Researcher: The target is an ankyrin repeat domain-containing protein from Burkholderia.

Target sequence: MSIAWDGITGADVLDDAQVASRHALADAARKGDWATMLDCIAKEYKLVNATRLGGTSLLTPLHQAAYGGAPQAVVVELLQRGAWRMLRDATGARPVDIAAQRGHRHLIDLLTPQPRRVVPDETLRDIQRHFHERILGRIAYLRADALRLPELEPLLELDAQAERVWFGVPGMYGGFGYALRTDGAAAVLVSESWSRVVGGSGQRHEITARGCTLVKEGFV

Starting binder: QFDLSKFDPSDAKSAKKAMKLLEKMFTNGISKEDEKKLAKLMATFSPEQLEVVDEFIELLKKKRQ

Modeller: All structures and binding effects here are computed predictions, not experimental measurements.

Researcher: Binder D11 forms a salt bridge with target K46, and binder Q49 hydrogen-bonds to that lysine. Binder K40 lies against target V13, L14 and D15, with a backbone bond to Q18. Rate D11L/K40M/Q49N: helps, hurts, or neutral?

Modeller: Hurts badly, in the prediction. No reliable binding pose emerges. Disturbing both partners of target K46 may be responsible, though K40M could contribute.

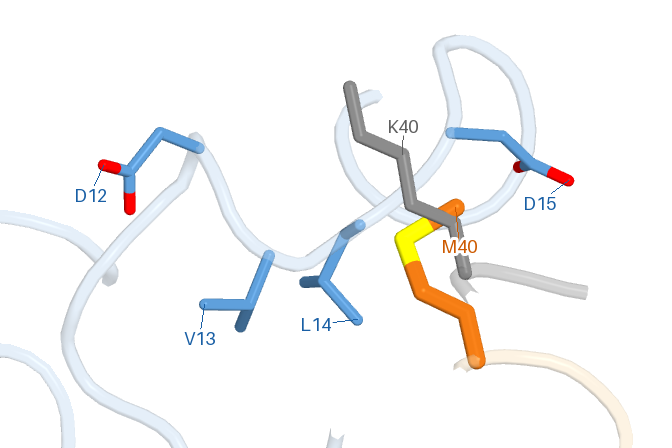
K40M near target D12, V13, L14 and D15, with the old side chain gray, the new one orange and target residues blue. These views use one predicted model apiece and draw its polar contacts as dashes; the text counts only contacts that most of the models share.

Researcher: Binder S10 bonds to the backbone of target K43 and touches E44. Binder F45, through its backbone, and P47 both meet target W166. Should I expect S10Y/F45T/P47L to leave binding intact, or change it?

Modeller: Expect a large change for the worse. The variant cannot be placed confidently. Replacing the rigid proline and bulky phenylalanine may reshape the turn into helix 3.

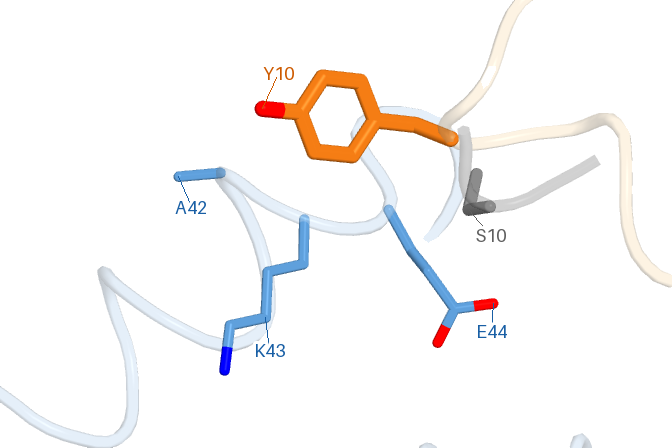
S10Y, overlaid on the earlier design's pose, near target A42, K43 and E44.

Researcher: In helix 3, binder L50 rests on target Y173, G174 and R196, and binder D54 pairs with that arginine. Statement: D11Q/L50G/D54S, which also alters the partner of target K46, would impair recognition. True?

Modeller: True, predicted recognition is severely impaired, with no dependable pose. Removing two salt-bridging charges and a hydrophobic side chain probably costs too much, and glycine may loosen the helix.

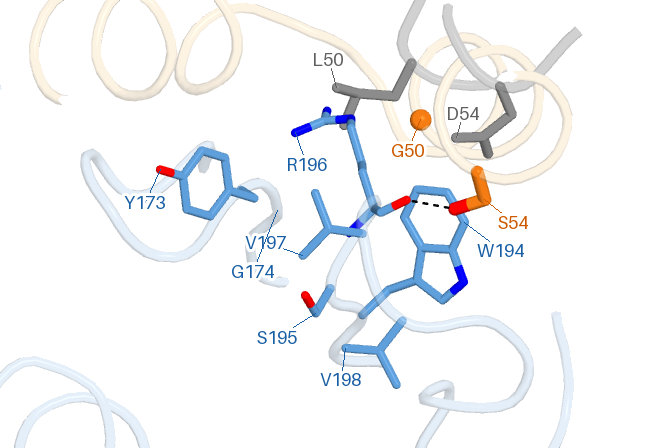
L50G/D54S near target Y173, G174, W194 and R196.

Researcher: Binder K6 has no stable target contact, the loop residue T44 bonds through its backbone to target K46, and binder L50 sits against target Y173. State whether K6G/T44N/L50H is favourable or unfavourable.

Modeller: Strongly unfavourable, as modelled. Without a trustworthy pose, contacts cannot tell us which substitution is responsible. The starting binder remains the incumbent.

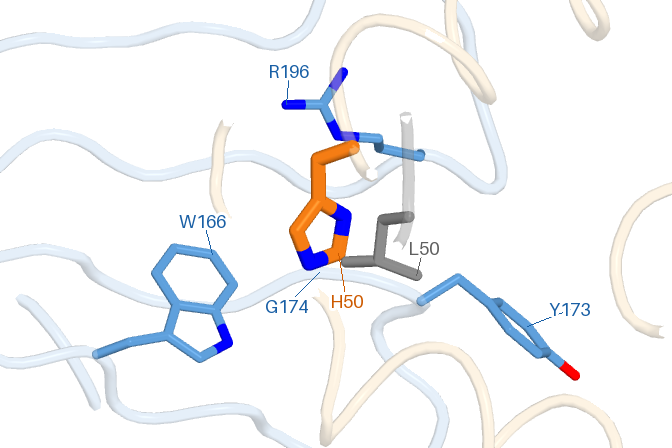
L50H near target W166, Y173, G174 and R196.

Researcher: Binder S14, in helix 1, grazes target D15 and Q18. Binder S46, in a loop, grazes target S2, K46 and W166. Tell me plainly whether S14Q/S46N helps or harms binding.

Modeller: It is predicted to help, and becomes the incumbent. Binder Q14 hydrogen-bonds to target D15, binder T44 gains a bond to target Q18, and binder N46 makes only glancing contact. Glutamine's longer reach is a plausible reason, though neither substitution is tested alone.

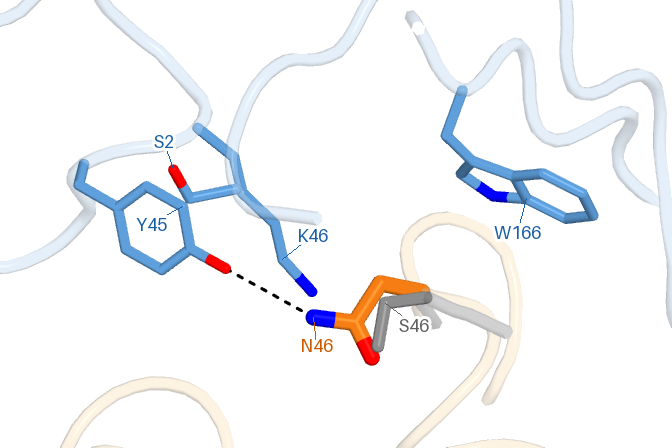
S46N near target S2, Y45, K46 and W166.

Researcher: Binder T44 now bonds to target Q18 and K46, binder L50 touches target Y173 and R196, and binder F56 has no lasting contact. Rate T44N/L50H/F56Y: helps, hurts, or neutral?

Modeller: Hurts greatly, by prediction, leaving no credible pose. Both variants containing T44N/L50H fare poorly, which casts suspicion on that pair without separating its members.

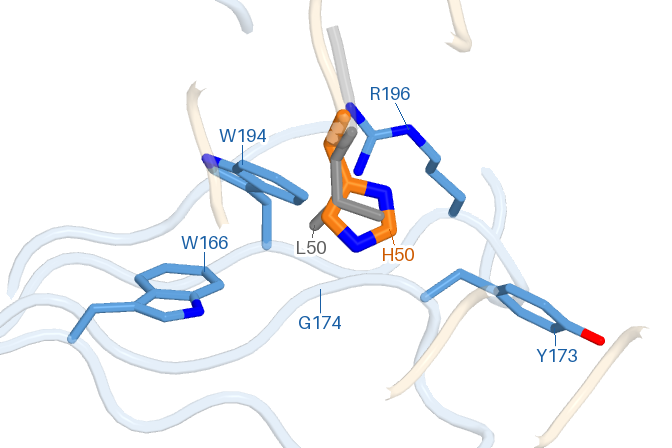
L50H, overlaid on the earlier design's pose, near target Y173, G174, W194 and R196.

Researcher: In the binder's opening loop, K6 makes no steady contact and D8 brushes target Y45. Binder L50 still touches target Y173 and R196. Should I expect K6G/D8P/L50H to leave binding intact, or change it?

Modeller: Expect a large change for the better; all three carry forward. Binder P8 lies against target M1 and Y45, binder H50 against target Y173, G174 and W194, and binder D11 gains a bond to target Y45. Rings meeting aromatic surfaces may explain the gain. Histidine is evidently acceptable here, making T44N the likelier earlier problem.

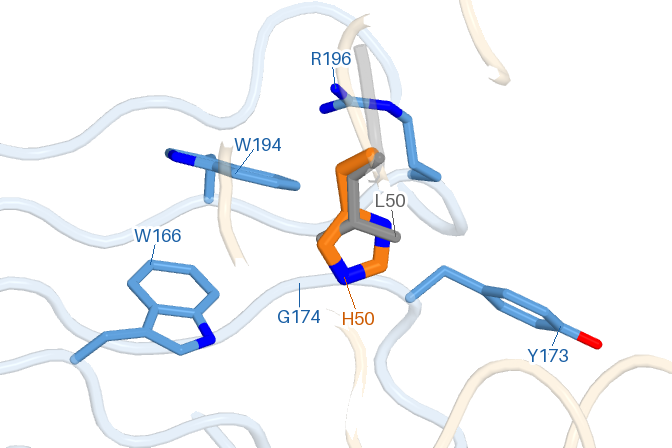
L50H near target W166, Y173, G174, W194 and R196.

Researcher: Binder L38 touches target Y173, while binder N46 and Q49 hydrogen-bond to target Y45 and K46, respectively. Statement: L38F/N46E/Q49V would impair recognition. True?

Modeller: True, modelled recognition suffers heavily, and the pose becomes uncertain. Valine cannot supply glutamine's side-chain hydrogen bond, and the two larger replacements may fit poorly.

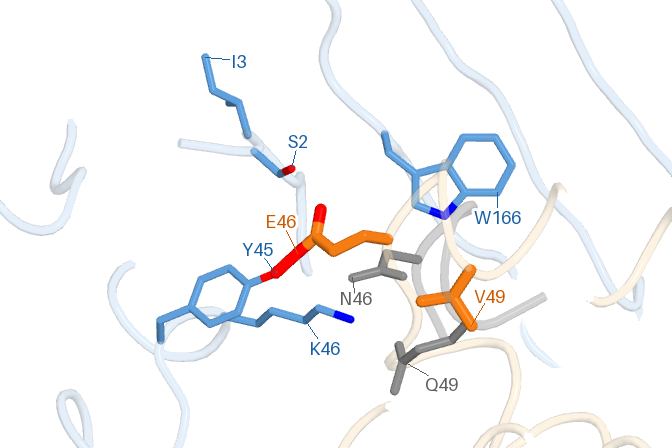
N46E/Q49V near target S2, Y45, K46 and W166.

Researcher: Binder K20 and T27 in helix 1, and S31 in the following loop, lack stable target contacts. State whether K20A/T27S/S31T is favourable or unfavourable.

Modeller: Neither; the prediction looks neutral. The replacements do not engage the target either, which probably explains it. The incumbent stays.

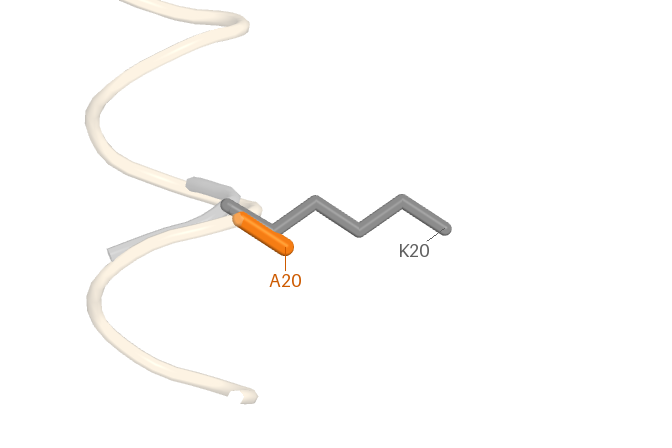
K20A, with no target residue close enough to draw.

Researcher: Binder Q14 currently bonds to target K46, binder L38 touches target Y173, and binder N46 bonds to target Y45. Tell me plainly whether Q14Y/L38A/N46D helps or harms binding.

Modeller: It harms predicted binding greatly. Binder Y14 bonds to target E44 and binder D46 to target S2, but binder A38 loses target Y173, and binder positions 11 and 46 give up their bonds to target Y45. Losses at those target tyrosines seem to outweigh the gains.

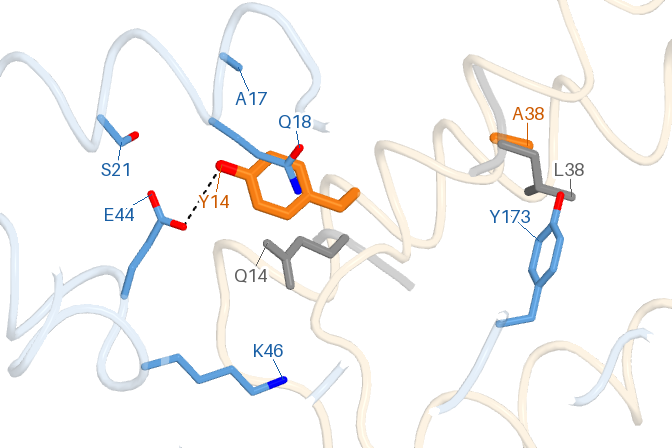
Q14Y/L38A near target Q18, E44, K46 and Y173.

Researcher: Binder A15 has no steady contact, binder L41 touches target D15, and binder H50 rests on target Y173, G174 and W194. Rate A15I/L41V/H50Y: helps, hurts, or neutral?

Modeller: Helps, as computed, giving a new incumbent. Binder Y50 keeps those contacts, reaches target R196 and hydrogen-bonds to the backbone of target G174. Binder I15 stays off the target, while V41 still touches target D15, now also engaged by binder Q14 and K17. Tyrosine's larger ring and hydroxyl plausibly suit this patch, though its contribution is not isolated.

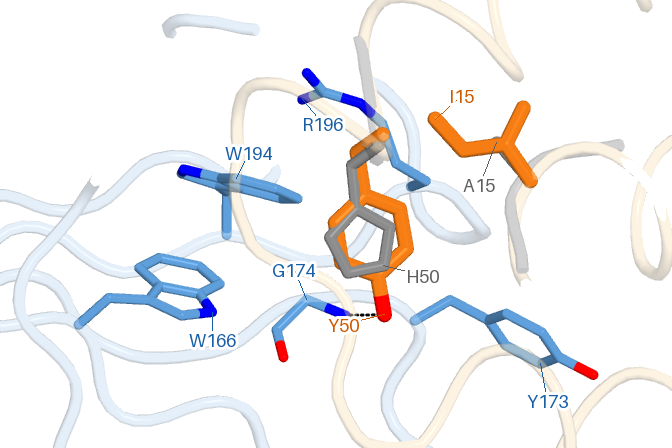
H50Y/A15I, shown with target W166, Y173, G174, W194 and R196.

Researcher: Binder K20, plus V53 and E55 in helix 3, make no persistent target contact. Should I expect K20A/V53A/E55Q to leave binding intact, or change it?

Modeller: Expect it to stay intact. The new side chains remain outside the interface, presumably why little changes. They are not carried forward.

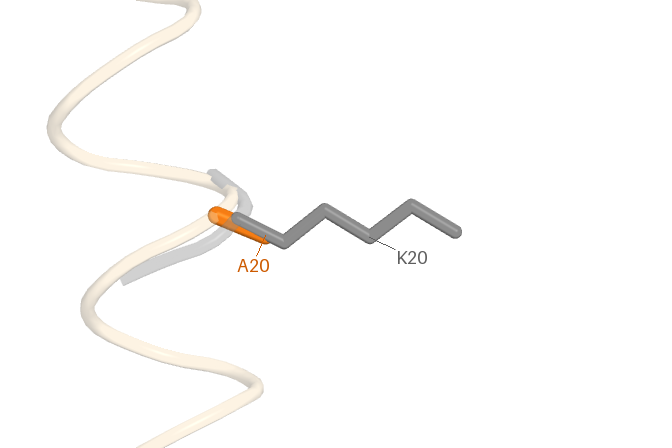
K20A, with no target residue within drawing range.

Researcher: Binder D11 bonds to target Y45 and pairs with K46. Binder P47 lies on target W166 and W194, and binder E51 skims target R196. Statement: D11L/P47Y/E51K would impair recognition. True?

Modeller: True, and the predicted loss is large. Binder Y47 retains both tryptophan contacts, but binder L11 merely touches target Y45, and binder K51 holds no contact. Losing the aspartate's hydrogen bond and salt bridge is a likely cause; positive charge near target R196 may add to it.

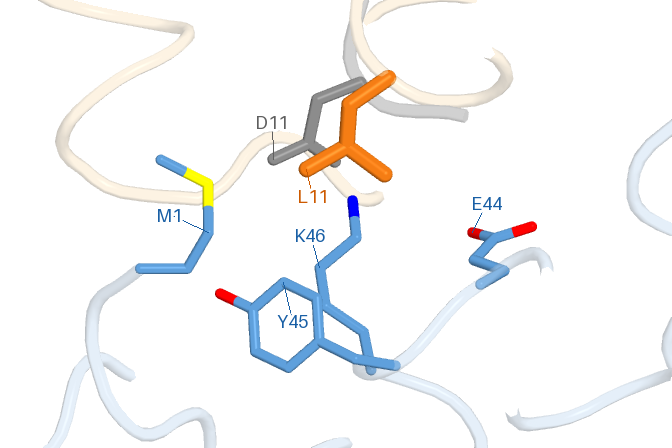
D11L near target M1, E44, Y45 and K46.

Researcher: Binder P8 touches target Y45, binder Q49 bonds to target K46, and binder D54 pairs with target R196. State whether P8Y/Q49W/D54Q is favourable or unfavourable.

Modeller: Very unfavourable, in the model. Each position keeps its partner, but binder W49 makes no hydrogen bond, and binder Q54 trades the salt bridge for a bond to the arginine's backbone. Binder D11 also loses its bridge to target K46. Weaker charge pairing is the probable explanation.

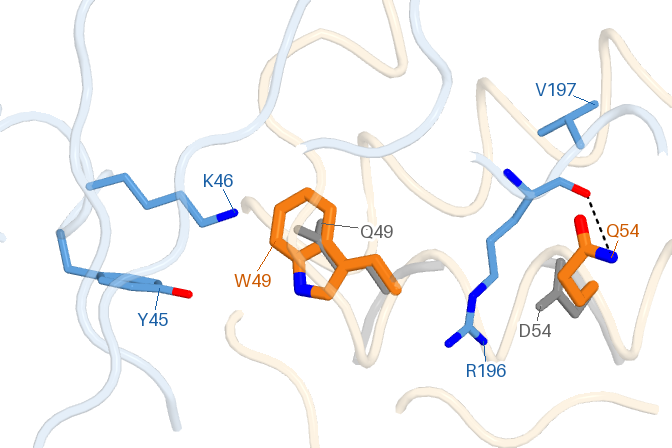
D54Q/Q49W near target Y45, K46, R196 and V197.

Researcher: Binder P8 rests on target Y45, and binder V41, in helix 2, on target D15. Tell me plainly whether P8Y/V41H helps or harms binding.

Modeller: Neither, really, by prediction, so the incumbent stands. Both contacts persist, and binder H41 adds a bond to target D15, perhaps offset by bonds lost to target Q18 and Y45. Tolerance of P8Y here points toward Q49W/D54Q as the previous variant's trouble.

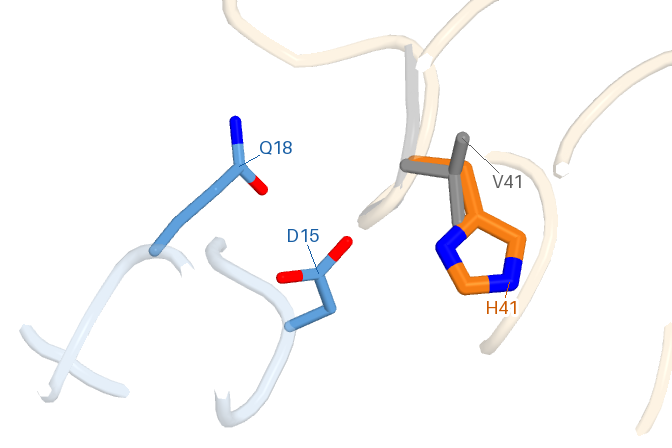
V41H near target D15 and Q18.

Researcher: Binder K17 pairs with target D15, binder K40 lies along target V13 to D15, and binder T44 bonds to target Q18 and K46. Rate K17F/K40W/T44L: helps, hurts, or neutral?

Modeller: Hurts substantially, as predicted. Binder W40 reaches target I8, A146, L147 and P170, but binder F17 touches target D15 without a salt bridge, and binder L44 touches target Q18 without a hydrogen bond. Binder L38 also loses target Y173. Added hydrophobic bulk apparently cannot compensate.

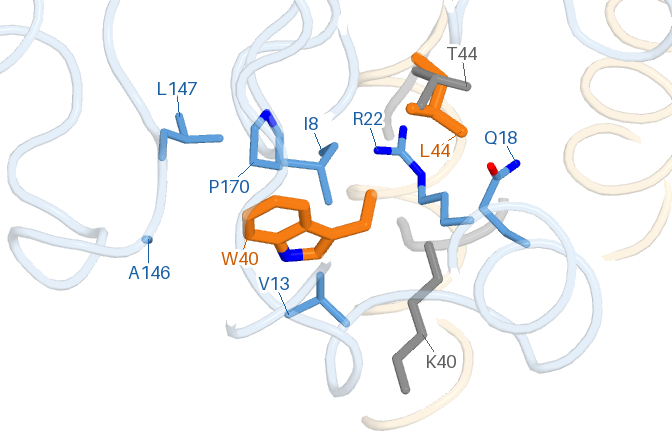
K40W/T44L near target I8, V13, Q18, L147 and P170.

Researcher: Binder K16 and K20 in helix 1, and R64 in helix 3, have no regular target partners. Should I expect K16E/K20A/R64Q to leave binding intact, or change it?

Modeller: Leave it intact, according to the prediction, and the incumbent is retained. None gains a stable contact, suggesting that charge matters little at these positions.

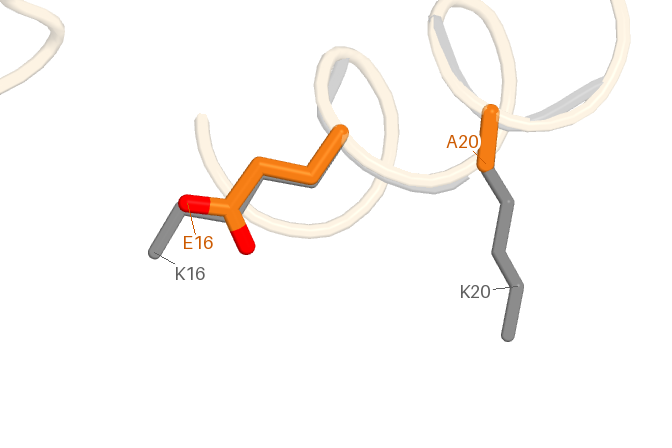
K16E/K20A, with no target residue near enough to show.

Researcher: Binder N46 hydrogen-bonds to target S2 and Y45, while binder K13 and E58 lack steady contacts. Statement: K13E/N46S/E58K would impair recognition. True?

Modeller: Not true; predicted recognition stays steady, and the incumbent remains. Binder S46 only brushes target S2, K46 and W166, and the other replacements stay clear. The asparagine's bonds appear dispensable in this setting.

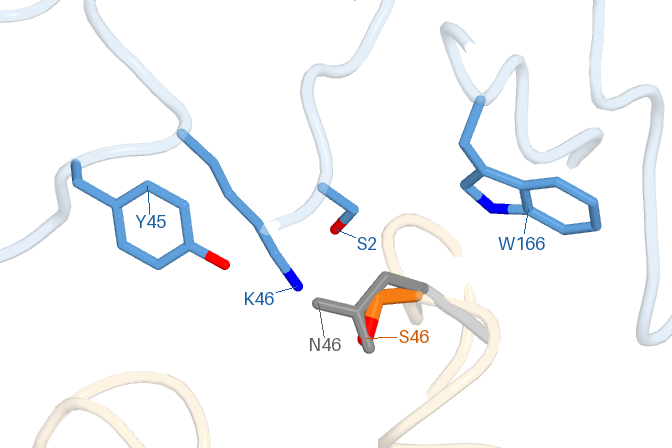
N46S near target S2, Y45, K46 and W166.

Researcher: Which design is best overall?

Modeller: The incumbent carrying K6G/D8P/S14Q/A15I/L41V/S46N/L50Y. It is predicted to bind far better than the start, with a confidently modelled interface.

Final binder: QFDLSGFPPSDAKQIKKAMKLLEKMFTNGISKEDEKKLAKVMATFNPEQYEVVDEFIELLKKKRQ

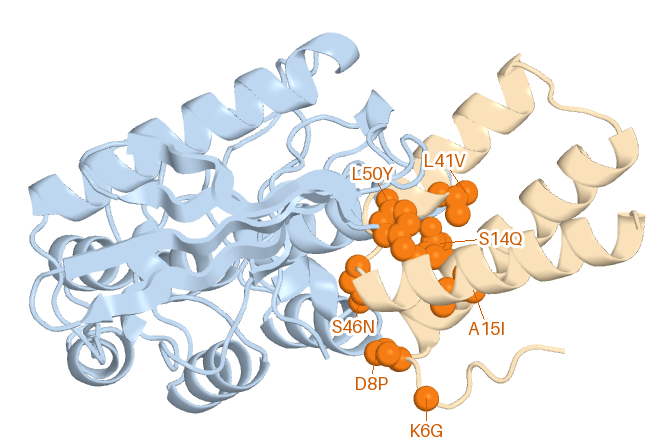
The final complex, with the target pale blue, the binder pale orange and side chains that differ from the start as orange spheres.

Researcher: What does this target want from a binder?

Modeller: The predictions favour aromatic and hydrophobic packing bordered by matched polar groups, although grouped substitutions make individual roles inferences. Binder position 50 suits a ring that can hydrogen-bond, such as tyrosine, against target Y173, G174 and W194. Binder L38 and M42 also cover target Y173, and binder P47 meets target W166 and W194. Proline or tyrosine at binder position 8 covers target Y45.

Around those patches, the predictions favour binder D11 and Q49 for target K46, binder D54 for target R196, and binder Q14, K17, K40 and T44 around target D15 and Q18. They disfavour variants that remove those salt bridges, shrink binder L38, replace binder T44 with asparagine or leucine, or exchange polar partners for hydrophobic bulk. Binder positions away from the interface, such as 16, 20 and 64, tolerate the changes tried but show no predicted gain.